The target is a RelE/ParE family toxin of a type II toxin-antitoxin system from Inhella sp. Its site is a largely helical surface where hydrophobic side chains lie among charged ones.

Target sequence: MSSAQGGFQVSYTRQAQDDLLRLYDFLLARARHSEDLARAQEVIDQLREHVERRLSQTPHLYRHPLGNPHLRELVVAAPGAGYVALYDITDSRKVTVIAVRHQLEDDYL

Starting nanobody sequence: QVQLQESGGGLVQAGGSLRLSCAASGNTFRIYLMGWYRQAPGKEREFVASILIFGFTDYADSVKGRFTISRDNAKNTVYLQMNSLKPEDTAVYYCAVRLGFRSRSLDDADYWGQGTQVTVSS

This is the structural model for those sequences.
């Protein structure tokens, strides 16, 4: 898309990637039917789509959780669940997602 | 049980391209990591590329910029697009999958394909 040329490039740390796998595995553990498996994947795909879209466009919009000038949180609402992405704006063109958690989790792993 | 079926190997001249495919069937619900290894005659099997279920990729340094791994989760199929092929890429290419979450390495993959020969002539 041409509108994305001036935006930020979003990447994920290994920990953030592992967090997405952990969150997916949690959804699979609750699955009863093949439809639930497809739904679990859709939830994570939509979460990633929302994070990447928002952070590529307006990464400065969201607040710092602990006063660290580089750490920020994006809250993403999803059907039946909420998620939080911890990220850093690493330079003028890059955003790095550091961790992801379910909204009800106490902290990042 | 997971069965892996590879295709797309063959003979190509240096500078050419090939696309490998590997389709997984059976109990495919937890194929978190798919990828490719290769083994040339007289050499150890080496990692080529891997892709996580959500699309995150990893590549051996020797193939970065030339090979692209991709994945169609609806078909449980992984692809390896190989461009700018060199004689050094000649090898048997093995598809590999790992079930479950615990490791990013395919060295101890749960299932391996039979391999497909790629031959790059100079």
């Amino acid at each position: 898309m041409s509108s994305a040329q001036g935006g930020f490039q979003v990447s994920y740390t290994r920990q953030a990637q592992d967090d997405l796998l952990r969150l997916y595995d949690f959804l699979l553990a609750r699955a009863r039917h093949s439809e639930d498996l497809a739904r679990a994947q859709e939830v994570i795909d939509q979460l990633r789509e929302h994070v990447e879209r928002r952070l590529s466009q307006t990464p400065h919009l969201y607040r710092h959780p602990l006063g660290n000038p580089h750490l920020r949180e994006l809250v993403v609402a999803a059907p039946g669940a909420g998620y939080v992405a911890l990220y850093d704006i690493t330079d003028s063109r890059k955003v790095t997602v550091i961790a992801v958690r379910h909204q009800l989790e106490d902290d990042y792993l | 049980q997971v069965q892996l079926q590879e295709s797309g190997g063959g003979l190509v001249q240096a500078g050419g391209s090939l696309r490998l495919s590997c389709a997984a069937s059976g109990n495919t619900f937890r194929i978190y990591l798919m990828g490719w290894y290769r083994q040339a005659p007289g050499k150890e099997r080496e990692f080529v590329a891997s892709i996580l279920i959500f699309g995150f990729t990893d590549y051996a340094d020797s193939v970065k910029g030339r090979f692209t791994i991709s994945r169609d989760n609806a078909k449980n199929t992984v692809y390896l697009q190989m461009n700018s092929l060199k004689p050094e890429d000649t090898a048997v290419y093995y598809c590999a999958v790992r079930l479950g979450f615990r490791s990013r390495s395919l060295d101890d993959a749960d299932y391996w394909g039979q391999g497909t020969q790629v031959t790059v002539s100079s």

Numbering runs sequentially along each chain and follows no antibody scheme. All structures and changes in binding were computed, and none was checked by experiment. Mutated residues are the binder's, and the partners they touch are the target's. The starting nanobody served as the initial working design.

The first variant combined F29W in CDR1 with I53N and G55A in CDR2. Phe29 had rested on target Leu37, Ile53 on Tyr24, and Gly55 had grazed Arg48. With these mutations, predicted binding went down. No reliable pose emerged; the polar asparagine may have been a poor partner for the tyrosine ring.

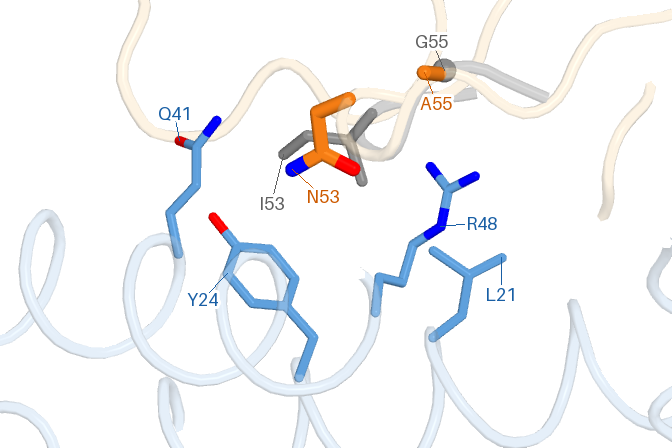
I53N and G55A near target Tyr24 and Arg48, with old side chains gray, new ones orange and target residues blue. The close-ups each come from a single predicted structure, whose polar contacts are dashed; some don't hold up in repeat predictions, and the text doesn't count them.

L52A and F54W altered CDR2, where Leu52 touched target Leu21, and Phe54 lay against Leu20, Leu21, Tyr24 and Ile44 with a backbone hydrogen bond to Arg48. The pair likely disfavored complex formation, and strongly. The pose was uncertain, but alanine may have left a gap, or tryptophan crowded this hydrophobic patch.

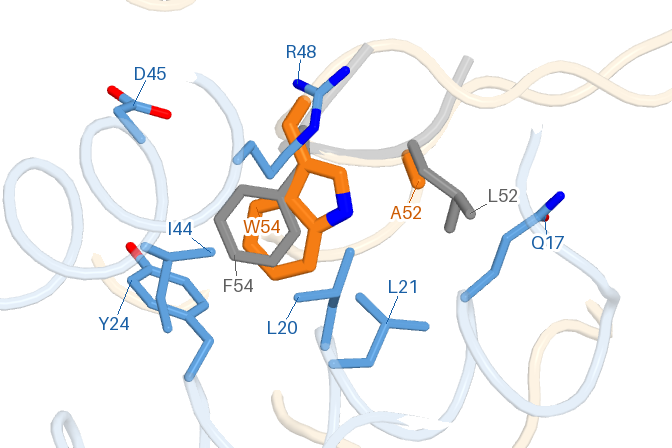
F54W and L52A near target Leu20, Leu21, Tyr24 and Ile44.

F29L, L52E and F56M replaced the residues touching target Leu37 and Leu21, along with Phe56, which met Tyr12, Gln17, Leu20 and Arg48. Predicted affinity fell sharply, with no dependable pose. Burying a glutamate against Leu21 would plausibly be costly.

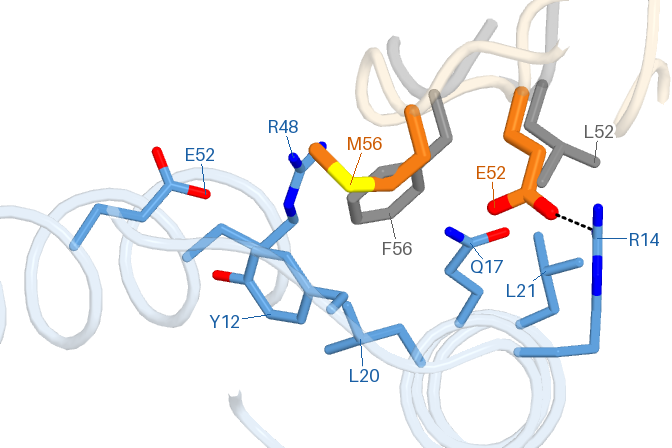
F56M and L52E near target Tyr12, Gln17, Leu20 and Leu21.

Y32M, F56E and R104S reached all three loops. Tyr32 had covered target Leu21, Tyr24, Asp25 and Leu28 and hydrogen-bonded to Asp25. Phe56 lay by Tyr12, while Arg104 formed a salt bridge with Asp18 and a hydrogen bond with Gln17. The combination seemed highly unfavorable to modelled binding. The complex could not be placed reliably, perhaps because both aromatic packing and a charge pair were removed.

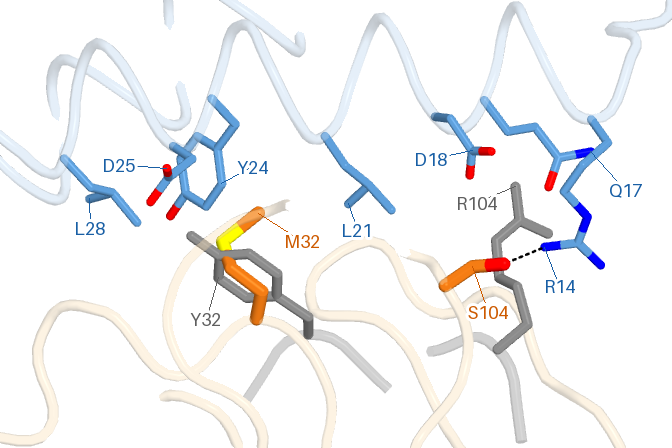
Y32M and R104S near target Gln17, Asp18, Tyr24 and Asp25.

L52M, F54L and F56M changed the CDR2 residues around target Leu20 and Leu21. The predicted interaction suffered badly, and no clear pose was found. All stayed hydrophobic, suggesting that shape mattered too.

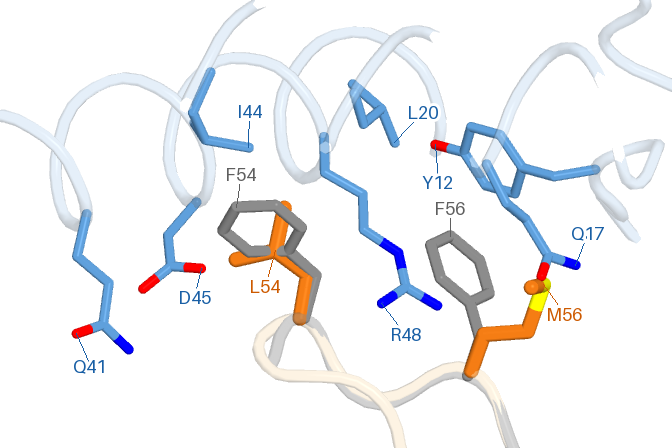
F54L and F56M, laid onto the earlier design's pose, near target Tyr12, Leu20 and Ile44.

Y32I, L52F and F101V altered residues that shared target Leu21; Phe101 in CDR3 also touched Arg22. With these applied, computed binding went down. The pose was unresolved, though redistributing bulk around Leu21 may have spoiled the fit.

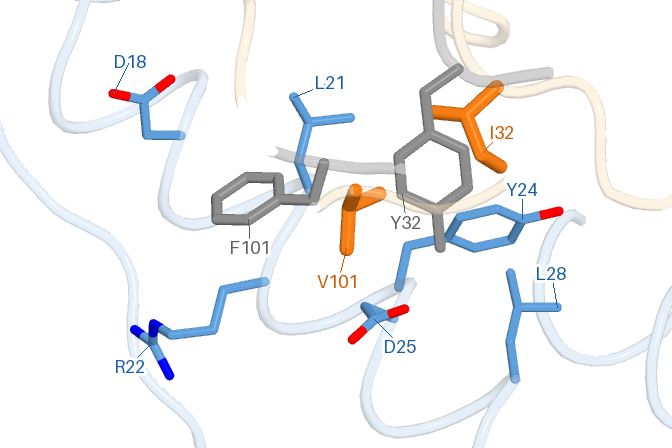
Y32I and F101V near target Leu21, Arg22 and Asp25.

Y32L and F54L replaced the ring bonded to target Asp25 and the ring on the Leu20, Leu21, Tyr24 and Ile44 patch. Together they were predicted to favor complex formation greatly, and this became the working design. Leu32 touched Leu21 and Asp25 without the hydrogen bond, while Leu54 kept the phenylalanine's partners. Binder Phe101 gained a backbone hydrogen bond to Asp25, and Phe56 traded Arg48 for Leu21. The smaller side chains may have let the loops settle more closely, though neither was tested alone.

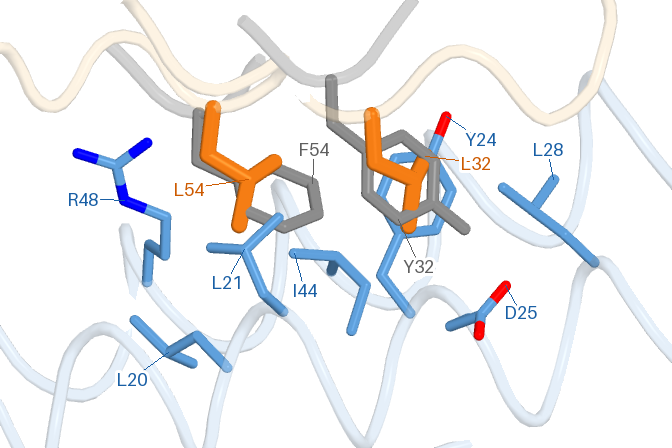
F54L and Y32L near target Leu21, Tyr24, Asp25 and Ile44.

R98K and D107S changed CDR3 residues with no persistent target contact. Predicted affinity stayed about the same. The replacements also remained clear of the target, which probably explains the result, and neither was kept.

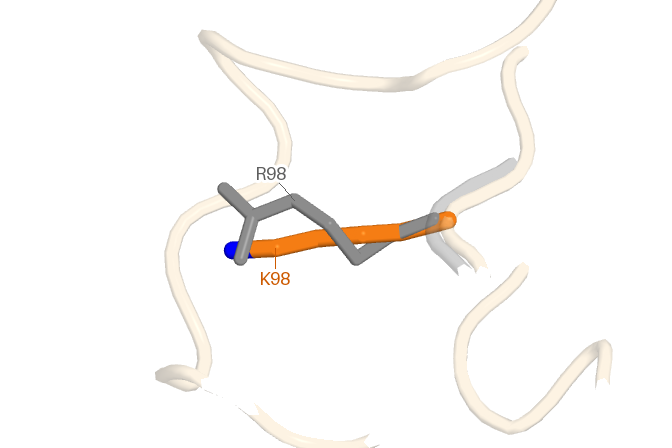
R98K, with no target residue close enough to draw.

L99I was then paired with D107S, again at positions off the interface. The pair seemed inconsequential for predicted binding and was not adopted. Neither new residue engaged the target, although binder Arg30 picked up target Ala29.

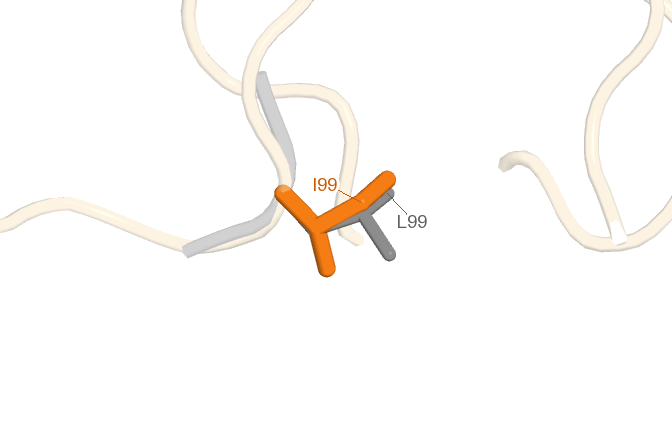
L99I, with no target residue close enough to draw.

L52V, L54F and F56W revisited CDR2. Leu52 had touched target Leu21, Leu54 the hydrophobic patch, and Phe56 Gln17, Leu20 and Leu21. The modelled interaction benefited, and all three mutations entered the working design. Val52 kept Leu21, Phe54 covered the patch and lay against Arg48 without the backbone hydrogen bond, and Trp56 met Tyr12 and Gln17. Binder Leu32 shifted from Leu21 to Tyr24, while Arg104 lost some contact with Arg14 and Gln17. The compact valine may have made room for the larger rings.

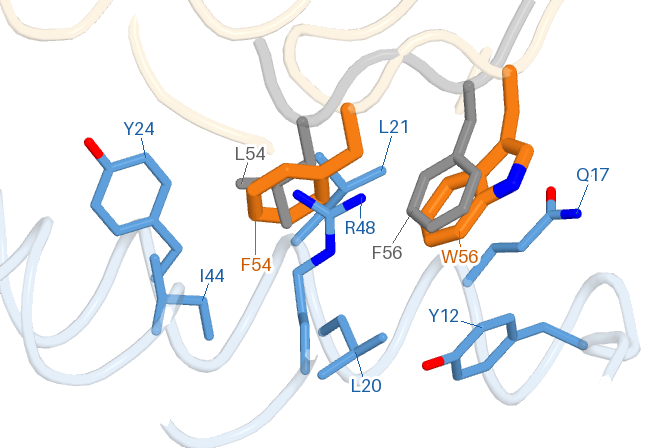
L54F and F56W near target Tyr12, Gln17, Leu20 and Tyr24.

F29I and D58Y removed a ring resting on target Leu28 and Leu37 and a CDR2 salt bridge to Arg14. With both applied, predicted binding dropped steeply. The nanobody took a different pose, with Ile29 disengaged and Tyr58 against target His70, Leu71 and Asp88, hydrogen-bonding to the last. The lost contacts may have anchored the edges of the original site.

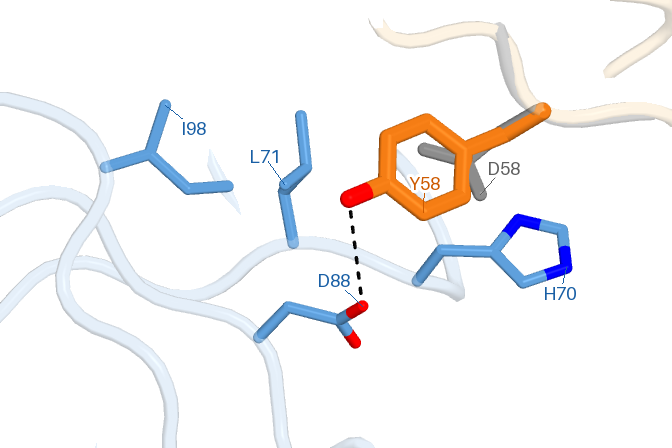
D58Y near target His70, Leu71 and Asp88, with the old binder laid onto the new pose.

L32S and F54S replaced the leucine on target Tyr24, Asp25 and Leu28 and the ring on the hydrophobic patch. They likely disfavored complex formation severely. No trustworthy pose resulted, as might be expected if small polar serines left that nonpolar surface uncovered.

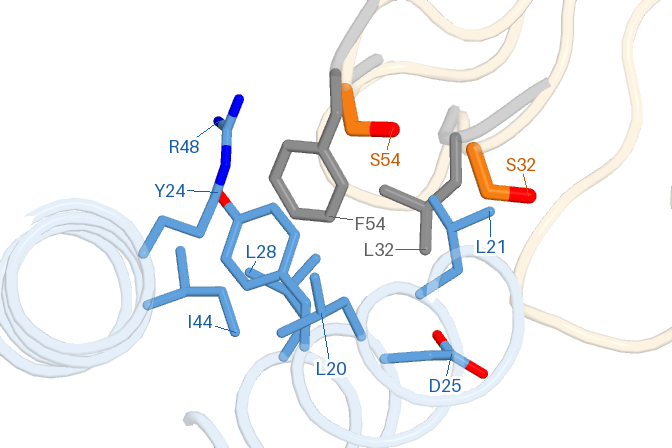
F54S and L32S, laid onto the earlier design's pose, near target Leu21, Tyr24 and Leu28.

L32Y, W56L and G100K changed the leucine by target Tyr24, the tryptophan by Tyr12 and a CDR3 glycine that brushed Asp25. Predicted affinity went far down, and the pose was uncertain. Lysine might have paired with Asp25, but there may have been little room beside the restored tyrosine.

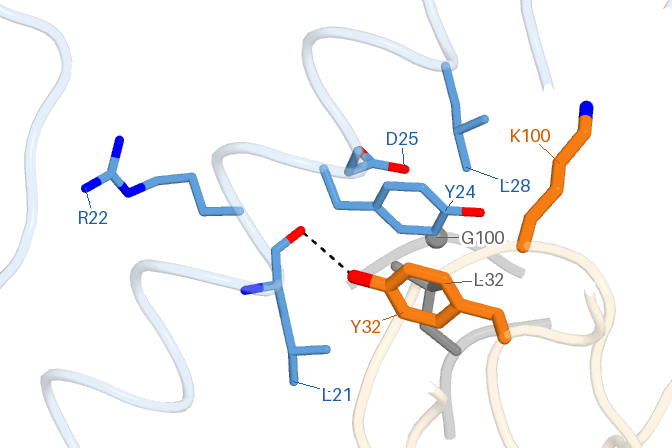
L32Y and G100K near target Leu21, Tyr24 and Asp25.

L32I, F101S and R104N altered the contact with target Tyr24, the ring spanning Asp18, Leu21 and Arg22, and the salt bridge to Asp18. The set appeared very unfavorable to computed binding. No pose was dependable, possibly because CDR3 lost both its ring and a charge facing the target.

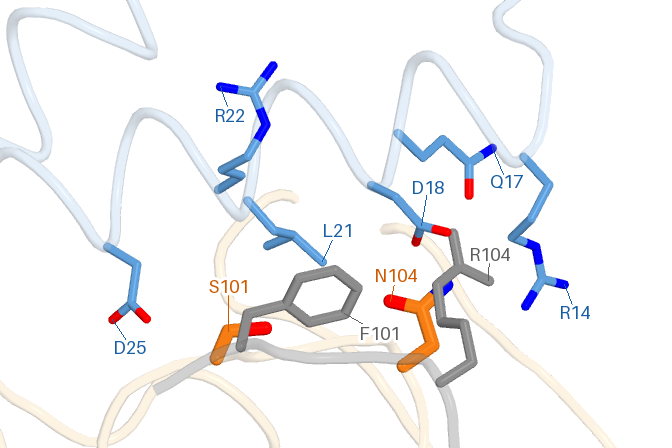
R104N and F101S near target Gln17, Asp18, Leu21 and Arg22.

L32A, W56F and F101I shrank the side chains facing target Tyr24, Tyr12 and Leu21, respectively. The predicted interaction suffered greatly, without a settled pose. Phe56 had served in earlier working designs, so suspicion fell more on the other two.

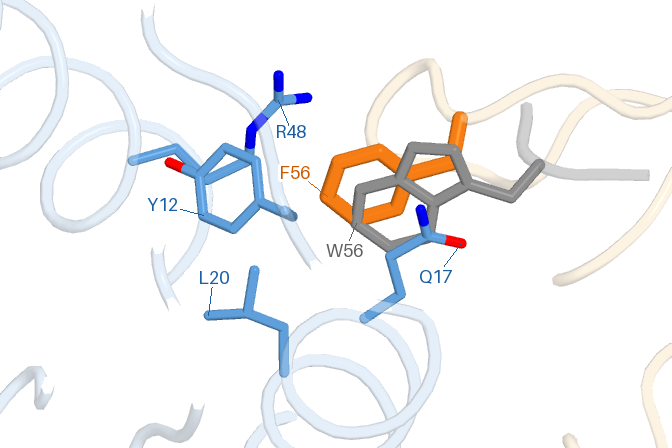
W56F near target Tyr12, Gln17 and Leu20.

G100S and F101L changed the glycine skimming target Asp25 and the neighboring phenylalanine, whose backbone bonded to it. With these applied, modelled binding fell a long way. Ser100 made no lasting contact, and Leu101 retained only Leu21. New contacts from binder Arg30 to target Leu28 apparently could not compensate.

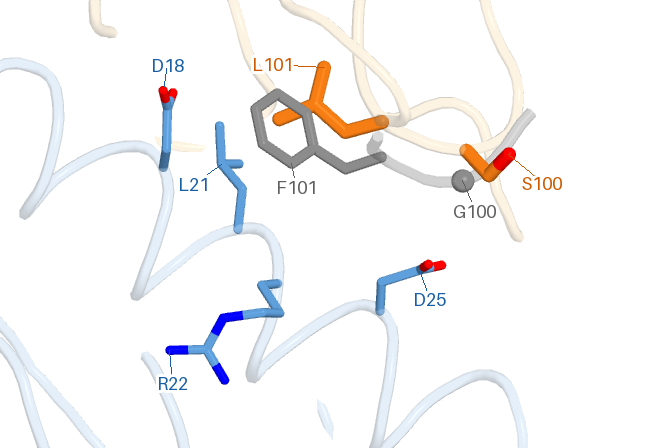
F101L and G100S near target Asp18, Leu21, Arg22 and Asp25.

F54Y and F101V altered the rings on either side of target Leu21. They were predicted to disfavor complex formation heavily. Tyr54 lost Leu20 but kept its other partners, while Val101 held only Leu21 and lost the bond to Asp25. Valine was probably too short, and the tyrosine hydroxyl may also have fitted poorly.

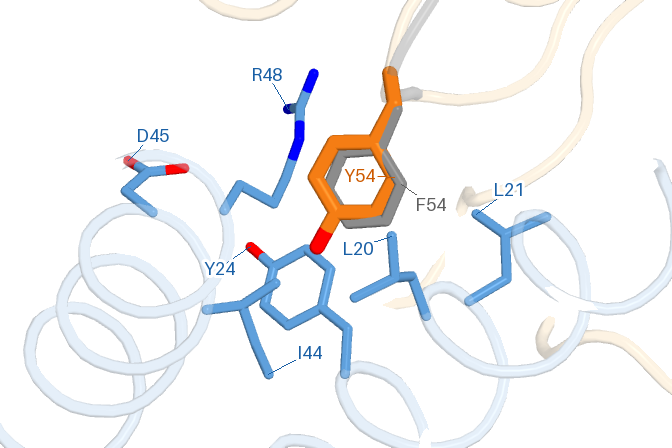
F54Y near target Leu20, Leu21, Tyr24 and Ile44.

F54T and F101M replaced the same rings, on the hydrophobic patch and beside target Arg22. Predicted affinity declined sharply. The pose shifted, with Thr54 missing Leu20 and Ile44, and binder Leu32 leaving Tyr24. Met101 kept Asp18, Leu21 and the Asp25 bond but lost Arg22. Threonine was probably too small to cover the patch.

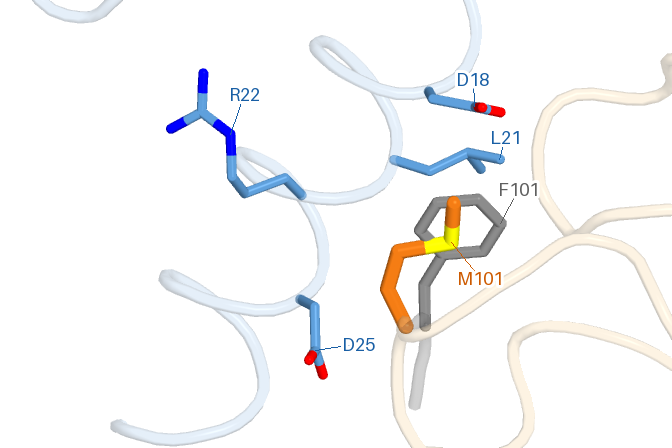
F101M near target Asp18, Leu21, Arg22 and Asp25.

The best design overall carried Y32L, L52V and F56W, with Phe54 restored. It had a confidently modelled interface and was predicted to bind far better than the starting nanobody.

Final sequence: QVQLQESGGGLVQAGGSLRLSCAASGNTFRILLMGWYRQAPGKEREFVASIVIFGWTDYADSVKGRFTISRDNAKNTVYLQMNSLKPEDTAVYYCAVRLGFRSRSLDDADYWGQGTQVTVSS

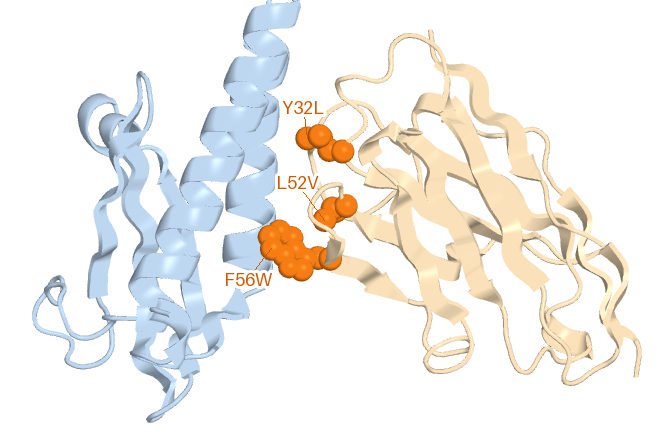
The whole final complex, with the target pale blue, the binder pale orange and side chains that differ from the start as orange spheres.

The predictions favored a binder that covers target Leu21, Tyr24 and their neighbors with well-fitted hydrophobic side chains: leucine at 32, a compact valine at 52, and phenylalanine or leucine at 54. They favored an aromatic at 56, toward Tyr12 and Gln17, and phenylalanine at 101, where every replacement belonged to a poorer variant. Binder Phe29 and Ile53 completed the nonpolar contact, and salt bridges ringed it, from Arg30 to target Asp25, Asp58 to Arg14, and Arg104 to Asp18.

Because mutations came in groups, these preferences are inferences. The predictions argued against polar or very small residues in the hydrophobic core, larger residues at Gly100, and removal of the salt bridges at 58 and 104. The mutations tried at 98, 99 and 107 offered no clear predicted gain.